# Designing an antibody Fv against PTS sugar transporter subunit IIB

The target, PTS sugar transporter subunit IIB from Bacillaceae: MNILLCCAAGMSTSLLVTKMEASAKEQGLECKIWAVSAEQVKNNIDDASVLLLGPQVRYLLPQMKKLGEEKNVSVDSINPVHYGMCNGAEVLKTAISLAKQ

The starting Fv, numbered sequentially along each chain: VH: EVQLQESGPSLVKPSQTLSLTCSVTGDSVTKHRWSWIRKFPGNKLEYMGYIYKDGDTTYHPSLKSRISITRDTSKNQHYLQLSSVTTEDTATYYCANTPRDYWGEGTLVTVSA VL: DIVLTQSPATLSVTPGDSVSLSCRASQSIGKFLHWYQQKSHESPRLLIKYTSRLVSGIPSRFSGSGSGTDFTLSINSVETEDFGMYFCQQLLLIPTTFGGGTKLEIK

Backbone model:
Amino acid sequence: MNILLCCAAGMSTSLLVTKMEASAKEQGLECKIWAVSAEQVKNNIDDASVLLLGPQVRYLLPQMKKLGEEKNVSVDSINPVHYGMCNGAEVLKTAISLAKQ
Amino acid sequence: EVQLQESGPSLVKPSQTLSLTCSVTGDSVTKHRWSWIRKFPGNKLEYMGYIYKDGDTTYHPSLKSRISITRDTSKNQHYLQLSSVTTEDTATYYCANTPRDYWGEGTLVTVSA
Amino acid sequence: DIVLTQSPATLSVTPGDSVSLSCRASQSIGKFLHWYQQKSHESPRLLIKYTSRLVSGIPSRFSGSGSGTDFTLSINSVETEDFGMYFCQQLLLIPTTFGGGTKLEIK
């Protein structure tokens, strides 16, 4: 499973990815996780199973859902509490739940 | 148009190293995920492993001591090496770009004395 | 390792028949299951992602259902081009594994 994040640039995005990766490794899950800016989503979405939007780019959700439908990629936003707390385990659960839909 | 093509020997002796090349056109081996899958006699498929765009590799645990997946970005190729082969390694070997569902034609490798 | 058991091993049908292919997992994998088709002398082709998500360009006569341990690939009105092997793959846990396959053949 390939999990693409669309987030604003910053240290919390890198730390979030690291914590998600640690949680996936602990569970033995097969996945790759990376983050890009909104401008780079079109260049990356072909590799994605799911796309999660950070809170700062949540306003793009309708546009990104439309792109996801074209690319057969499930799209949703990250819970702002989980993002703010850098809760990698909960964000990973969101990605897994979204892939199941 | 993305195309993948396997190449390498069709016959390898037991205890030798099996070495295969996947040549990629229409995309870059520095992007995406580049995988090796094999199909045994009797139609059993095995996902052997992959090299990811950042160069990180993930291998099937049963192969981890014998497998190496590498790439050459200047030639736009990725490679499979499987050491210490036995007759049980006889299979058709595919290279693939997943999840984008691009596959090579496959190459049969026979391990025989 | 997660074992995927596909049944039947061979399914003989006439074009126009509707069929269902079974894949059963040895433990729950949620909906983390793909379906592939492989025709003679061809490479595998992805049909369905994550149990039920039809891949772009695959005919709508193909559909998937299930969750947990029991999964089904359905073909509504089989066409002559559909004959070949069908494999399920789980992709939740390392190592990712394939089922043993179902051969769909003309009666």

All structures and binding outcomes here are computed predictions, not laboratory measurements.

## 1. What do VH K53Y and VL T96R do to the starting design?

Prediction: The modelled interface deteriorates, and the starting design remains the reference. VH Lys53 in CDR-H2 lies against target Trp34, and VL Thr96 in CDR-L3 against target Glu30. An aromatic ring and a positive charge might seem to suit those partners, but the variant has no reliable pose to show what they do.

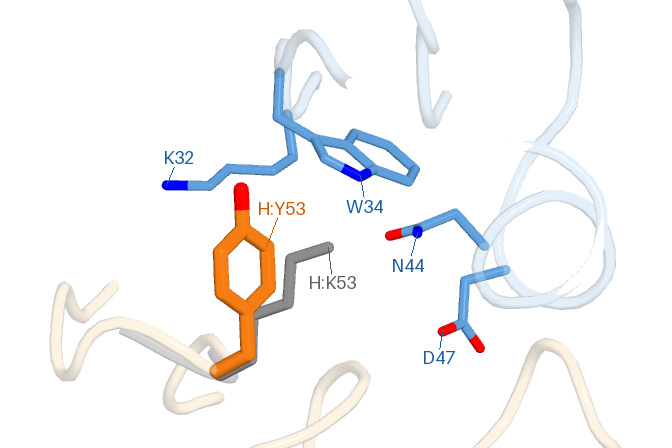
VH K53Y near target Trp34 and Asp47, with the old side chain gray, the new one orange and target residues blue. Each close-up shows one of several predicted models, with close polar atoms joined by dashes; the discussion ignores those that don't recur across predictions.

## 2. How do VL G30D and I94Q fare?

Prediction: The modelled interface improves, making this variant the reference. In CDR-L1, Gly30 only grazes target Lys100, whereas Asp30 rests against it and forms a salt bridge. In CDR-L3, Gln94 keeps isoleucine's backbone hydrogen bond to target Gly28 and gives up packing on Leu29, while adding a hydrogen bond to Glu30.

Elsewhere, VH Lys53 gains a salt bridge to target Asp47. Both new side chains plausibly suit their charged neighbours, though their contributions cannot be separated.

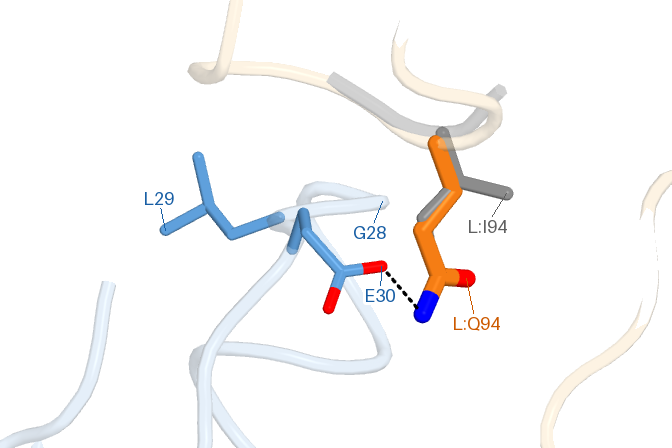
VL I94Q beside target Gly28, Leu29 and Glu30.

## 3. What follows from VL K31Q and F32Y?

Prediction: The modelled interface deteriorates sharply. In the reference's CDR-L1, Lys31 hardly reaches target Lys100, while Phe32 sits against target Met1, Ile96 and Ala99. Tyrosine's hydroxyl may fit that nonpolar patch poorly in this arrangement, but the variant's placement is too uncertain to tell.

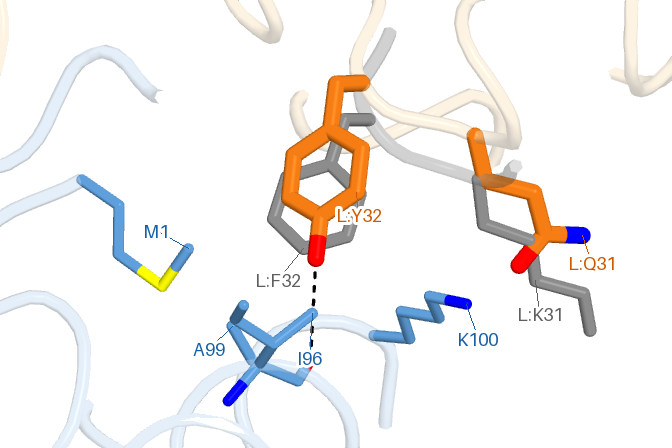
VL F32Y and K31Q with target Met1, Ile96, Ala99 and Lys100.

## 4. What if CDR-H2 takes VH Y52R and K53S?

Prediction: Here the modelled interface deteriorates greatly, leaving no dependable pose. VH Tyr52 packs against target Lys32, and VH Lys53 touches target Trp34 and pairs with Asp47. Serine cannot form that salt bridge, and arginine may be unwelcome while position 52 faces a lysine.

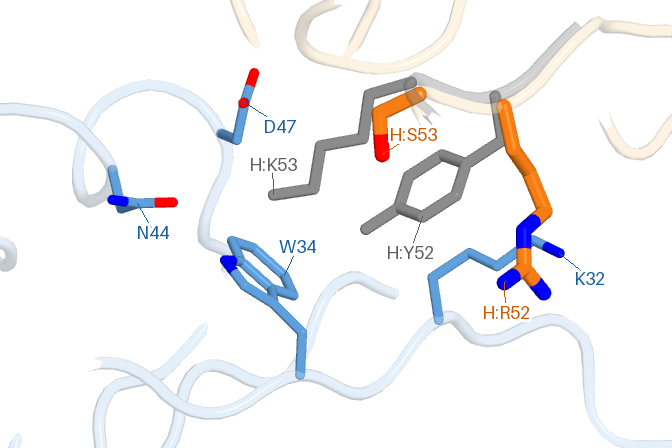
VH Y52R and K53S, laid onto the earlier pose, near target Lys32, Trp34 and Asp47.

## 5. What is the effect of VH Y50I with VL Y50D?

Prediction: A large deterioration of the modelled interface follows. VH Tyr50 in CDR-H2 hydrogen-bonds to target Glu30 and leans on Lys32, while VL Tyr50 in CDR-L2 hydrogen-bonds to target Ser49. Isoleucine has no hydroxyl and aspartate has much less reach, so both bonds may be lost. The variant cannot be placed with confidence.

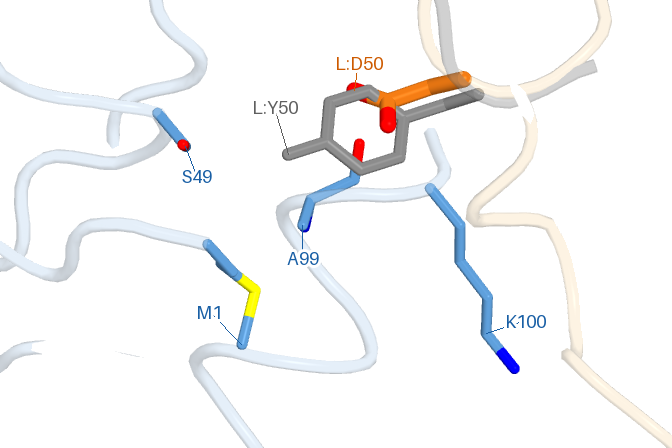
VL Y50D, laid onto the earlier pose, near target Met1 and Ser49.

## 6. Where do VH Y52L and T58G lead?

Prediction: The modelled interface deteriorates markedly, with no trustworthy pose. Both edits lie in CDR-H2, where Tyr52 rests on target Lys32 and Thr58 merely brushes target Glu30 and Lys32. Leucine may cover the lysine less well than a flat ring does, and glycine may loosen the backbone.

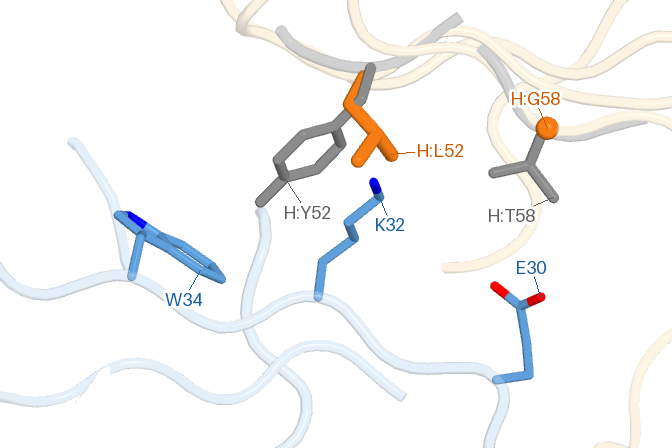
VH Y52L and T58G, laid onto the earlier pose, with target Glu30, Lys32 and Trp34.

## 7. How does a variant with VH T58R, VL Y50F and VL L92R compare?

Prediction: Against the reference, the modelled interface deteriorates steeply. VH Thr58 has little contact to lose, but phenylalanine lacks the hydroxyl that VL Tyr50 offers target Ser49. VL Leu92 in CDR-L3 packs against target Leu29 and bonds backbone to backbone with Glu30, so arginine would bring charge to a nonpolar contact. Without a credible pose, these explanations stay tentative.

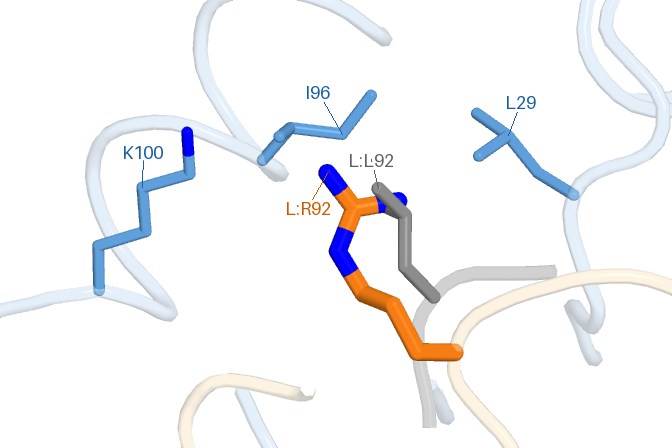
VL L92R near target Leu29, Ile96 and Lys100.

## 8. What happens with VH Y52G and VL F32V?

Prediction: The modelled interface deteriorates severely, and no convincing pose emerges. The edits remove the VH ring lying on target Lys32 and the VL ring lying on target Met1, Ile96 and Ala99. Glycine and valine probably leave gaps without supplying contacts in exchange.

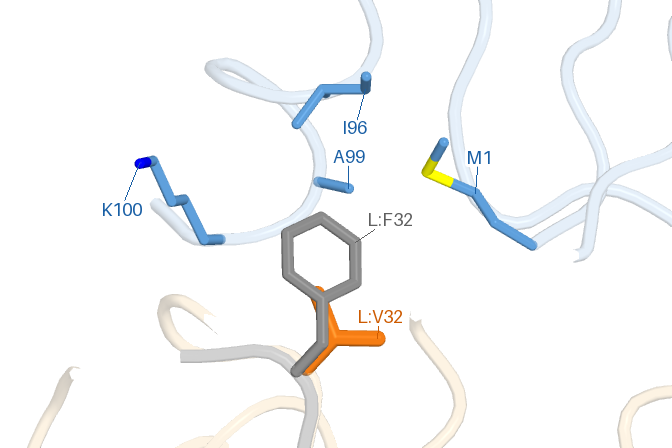
VL F32V, laid onto the earlier pose, with target Met1, Ile96 and Ala99.

## 9. What comes of VL D30S, Y50L and L93R?

Prediction: Together they make the modelled interface deteriorate substantially. Serine gives up the charge pairing VL Asp30 with target Lys100, and leucine cannot make the side-chain hydrogen bond of VL Tyr50 to target Ser49. Arginine replaces the nonpolar CDR-L3 side chain touching target Leu29. Any of these could matter, and the new pose is unresolved.

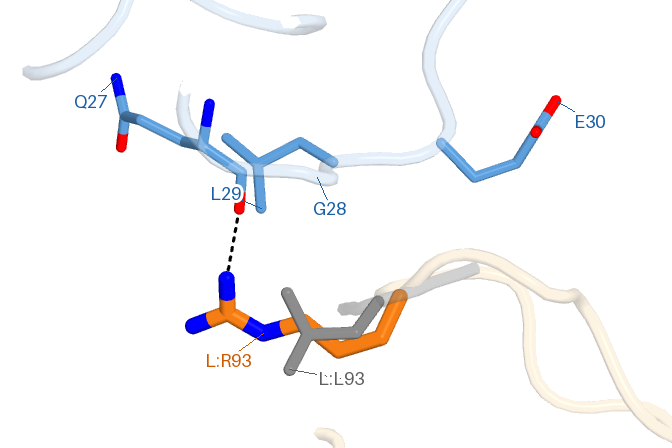
VL L93R beside target Gln27, Gly28, Leu29 and Glu30.

## 10. What do VH R33T, VL Y50R and VL L92I change?

Prediction: The modelled interface deteriorates by a wide margin, and its geometry is uncertain. VH Arg33 in CDR-H1 hydrogen-bonds to target Asn2 and forms a salt bridge with Glu30, links that the short, neutral threonine is unlikely to replace. The VL edits may also disturb Tyr50's bond to target Ser49 and Leu92's fit against target Leu29.

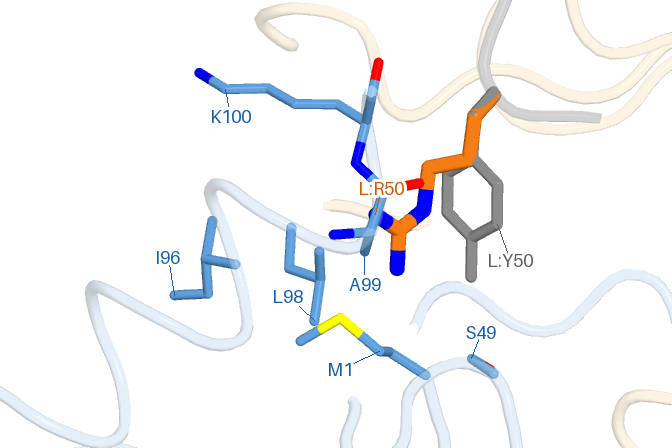
VL Y50R, laid onto the earlier pose, near target Met1, Ser49 and Lys100.

## 11. How does the design respond to VH P99F and VL R53E?

Prediction: The modelled interface deteriorates heavily, with no secure placement. VH Pro99 in CDR-H3 only skims target Asn2, though it may shape its own loop. VL Arg53 in CDR-L2 lies against target Asn72 and hydrogen-bonds to the backbone of Ala99 and Gln101. Glutamate cannot donate hydrogen bonds to backbone carbonyls, which may contribute.

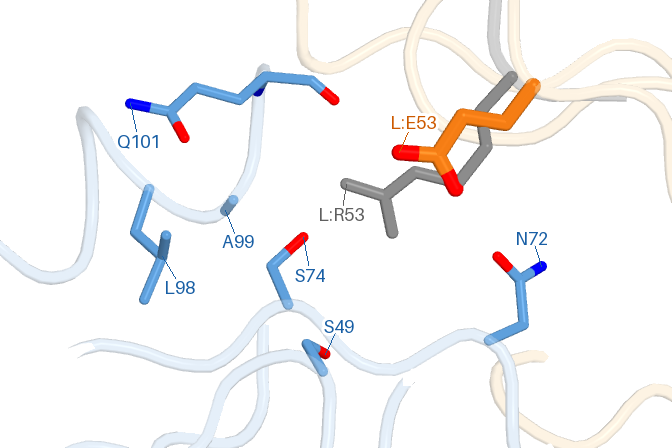
VL R53E, laid onto the earlier pose, with target Asn72, Ala99 and Gln101.

## 12. What results from VH R33Y, VH Y52R and VL F32Q?

Prediction: The modelled interface improves, and this variant becomes the reference. The pose shifts. VH Tyr33 exchanges arginine's links to target Asn2 and Glu30 for hydrogen bonds to Glu21 and the Ile33 backbone, and it packs against Lys32. VH Arg52 forms a salt bridge with target Glu21, where tyrosine lay on Lys32. VL Gln32 retains only Met1 from phenylalanine's patch on the target.

VH Asp56 and the VH Thr57 backbone now engage target Lys25, while VH His32 loses target Asp47 and VH Tyr50 loses its bond to target Glu30. Y52R also appeared in variant 4, so its value probably depends on context: here Tyr33 covers the lysine and the arginine has an acidic partner.

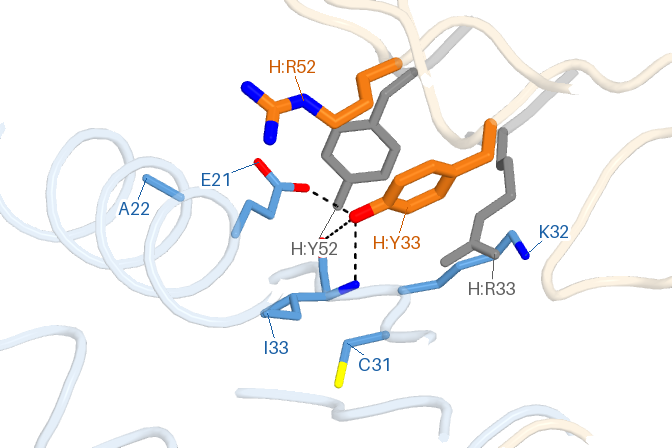
VH R33Y and Y52R, with the old binder laid onto the new pose, near target Glu21, Lys32 and Ile33.

## 13. What about VL L91S and T96S in CDR-L3?

Prediction: With this pair the modelled interface improves, and both edits enter the reference. VL Ser91 keeps leucine's backbone hydrogen bond to target Met1, while VL Ser96 only grazes target Glu30, which threonine packed against.

The gains lie elsewhere. VH Tyr50 regains its hydrogen bond to target Glu30 and packs against it, and VH Arg100 forms a salt bridge with target Asp47. The smaller side chains may let neighbouring loops settle, but the direct contacts do not explain the result.

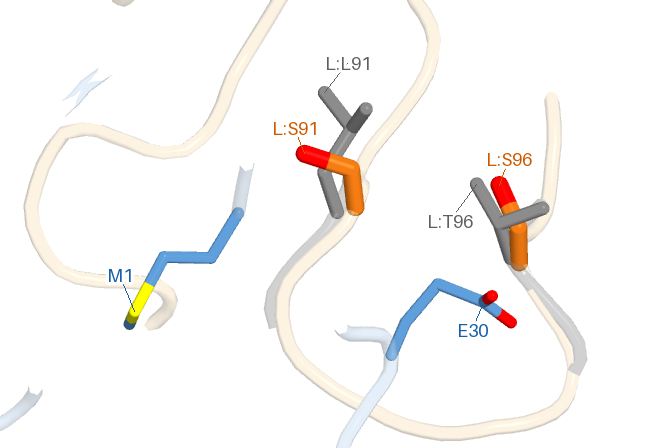
VL L91S and T96S with target Met1 and Glu30.

## 14. What is the outcome of VH Y33I, T98I and P99A?

Prediction: The modelled interface deteriorates dramatically, and no firm pose remains. Isoleucine cannot reproduce the side-chain hydrogen bonds of VH Tyr33 to target Glu21 and Ile33. In CDR-H3, Thr98 scarcely meets target Lys32, but Pro99 now rests against target Trp34 and Asp47. Alanine could reduce both that packing and the loop's rigidity.

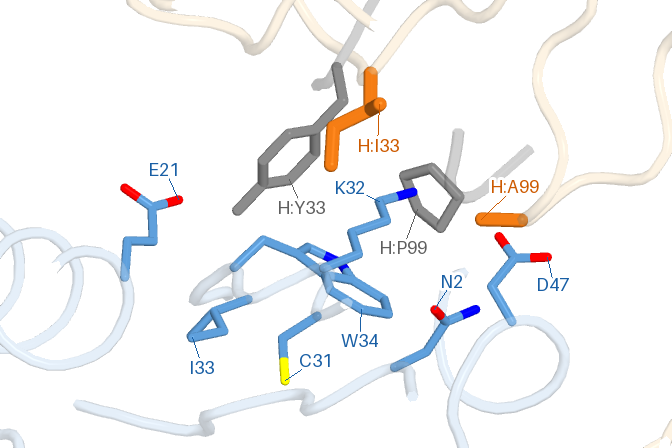
VH Y33I and P99A near target Glu21, Ile33, Trp34 and Asp47.

## 15. What difference do VH T58Q and VL L92T make?

Prediction: The modelled interface deteriorates, so the reference stands. VH Gln58 packs against target Lys25, which threonine barely reached, but neighbouring VH Thr57 loses its backbone hydrogen bond to that lysine. VL Thr92 preserves leucine's backbone bond to target Glu30. The added packing may not repay the lost bond, although neither edit is tested alone.

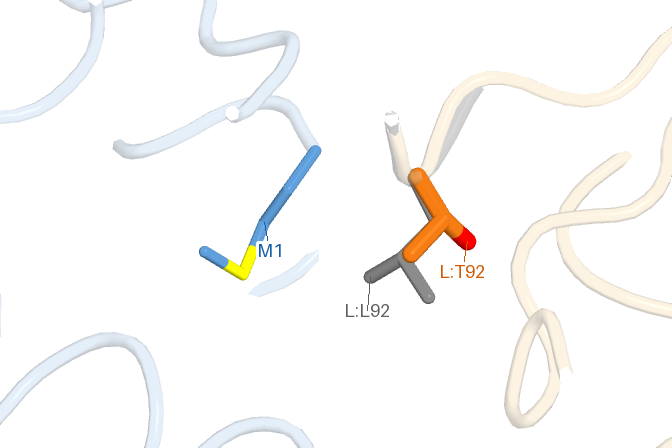
VL L92T with target Met1.

## Which design comes out best?

Variant 13 is the best overall, with a confidently modelled interface that improves greatly on the start. It carries VH R33Y and Y52R, together with VL G30D, F32Q, L91S, I94Q and T96S.

Its sequence: VH: EVQLQESGPSLVKPSQTLSLTCSVTGDSVTKHYWSWIRKFPGNKLEYMGYIRKDGDTTYHPSLKSRISITRDTSKNQHYLQLSSVTTEDTATYYCANTPRDYWGEGTLVTVSA VL: DIVLTQSPATLSVTPGDSVSLSCRASQSIDKQLHWYQQKSHESPRLLIKYTSRLVSGIPSRFSGSGSGTDFTLSINSVETEDFGMYFCQQSLLQPSTFGGGTKLEIK

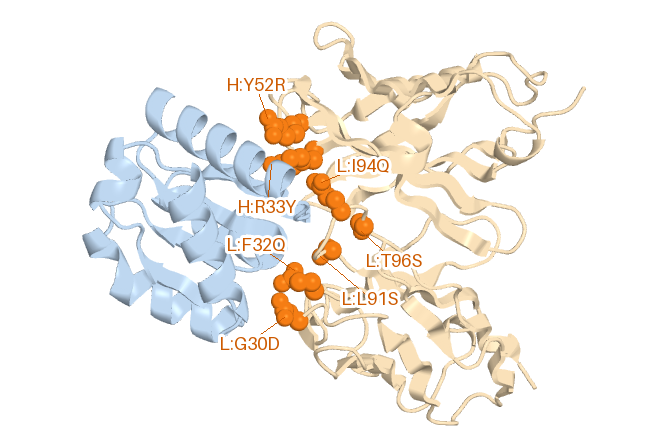
The final complex, with the target pale blue, the binder pale orange and side chains that differ from the start as orange spheres.

## What does this target want from a binder?

The predictions favor complementary charges: VH Arg52 for target Glu21, VH Asp56 for target Lys25, VL Asp30 for target Lys100, and VH Arg100 and VL Lys49 for target Asp47. VH Asp54 sits close to target Glu21, a possible repulsion left untested.

They also favor tyrosines that both pack and hydrogen-bond. VH Tyr33 and Tyr50 lie against target Lys32 while bonding to Glu21 and Glu30 respectively, and VL Tyr50 engages target Asn2 and Ser49. VH Pro99 supplies a compact ring against target Trp34, and VL Arg53 reaches the backbone of target Ala48 and Asn72.

CDR-L3 holds target Met1, Glu30 and Gly28 through the backbone of positions 91, 92 and 94, with small serines favored as a pair at 91 and 96 and glutamine retained at 94.

The predictions argue against stripping out these tyrosines, reversing the charge at VL 53, or shrinking contact residues without supplying new interactions. Every variant combines edits, so these preferences apply to combinations and may change with the pose.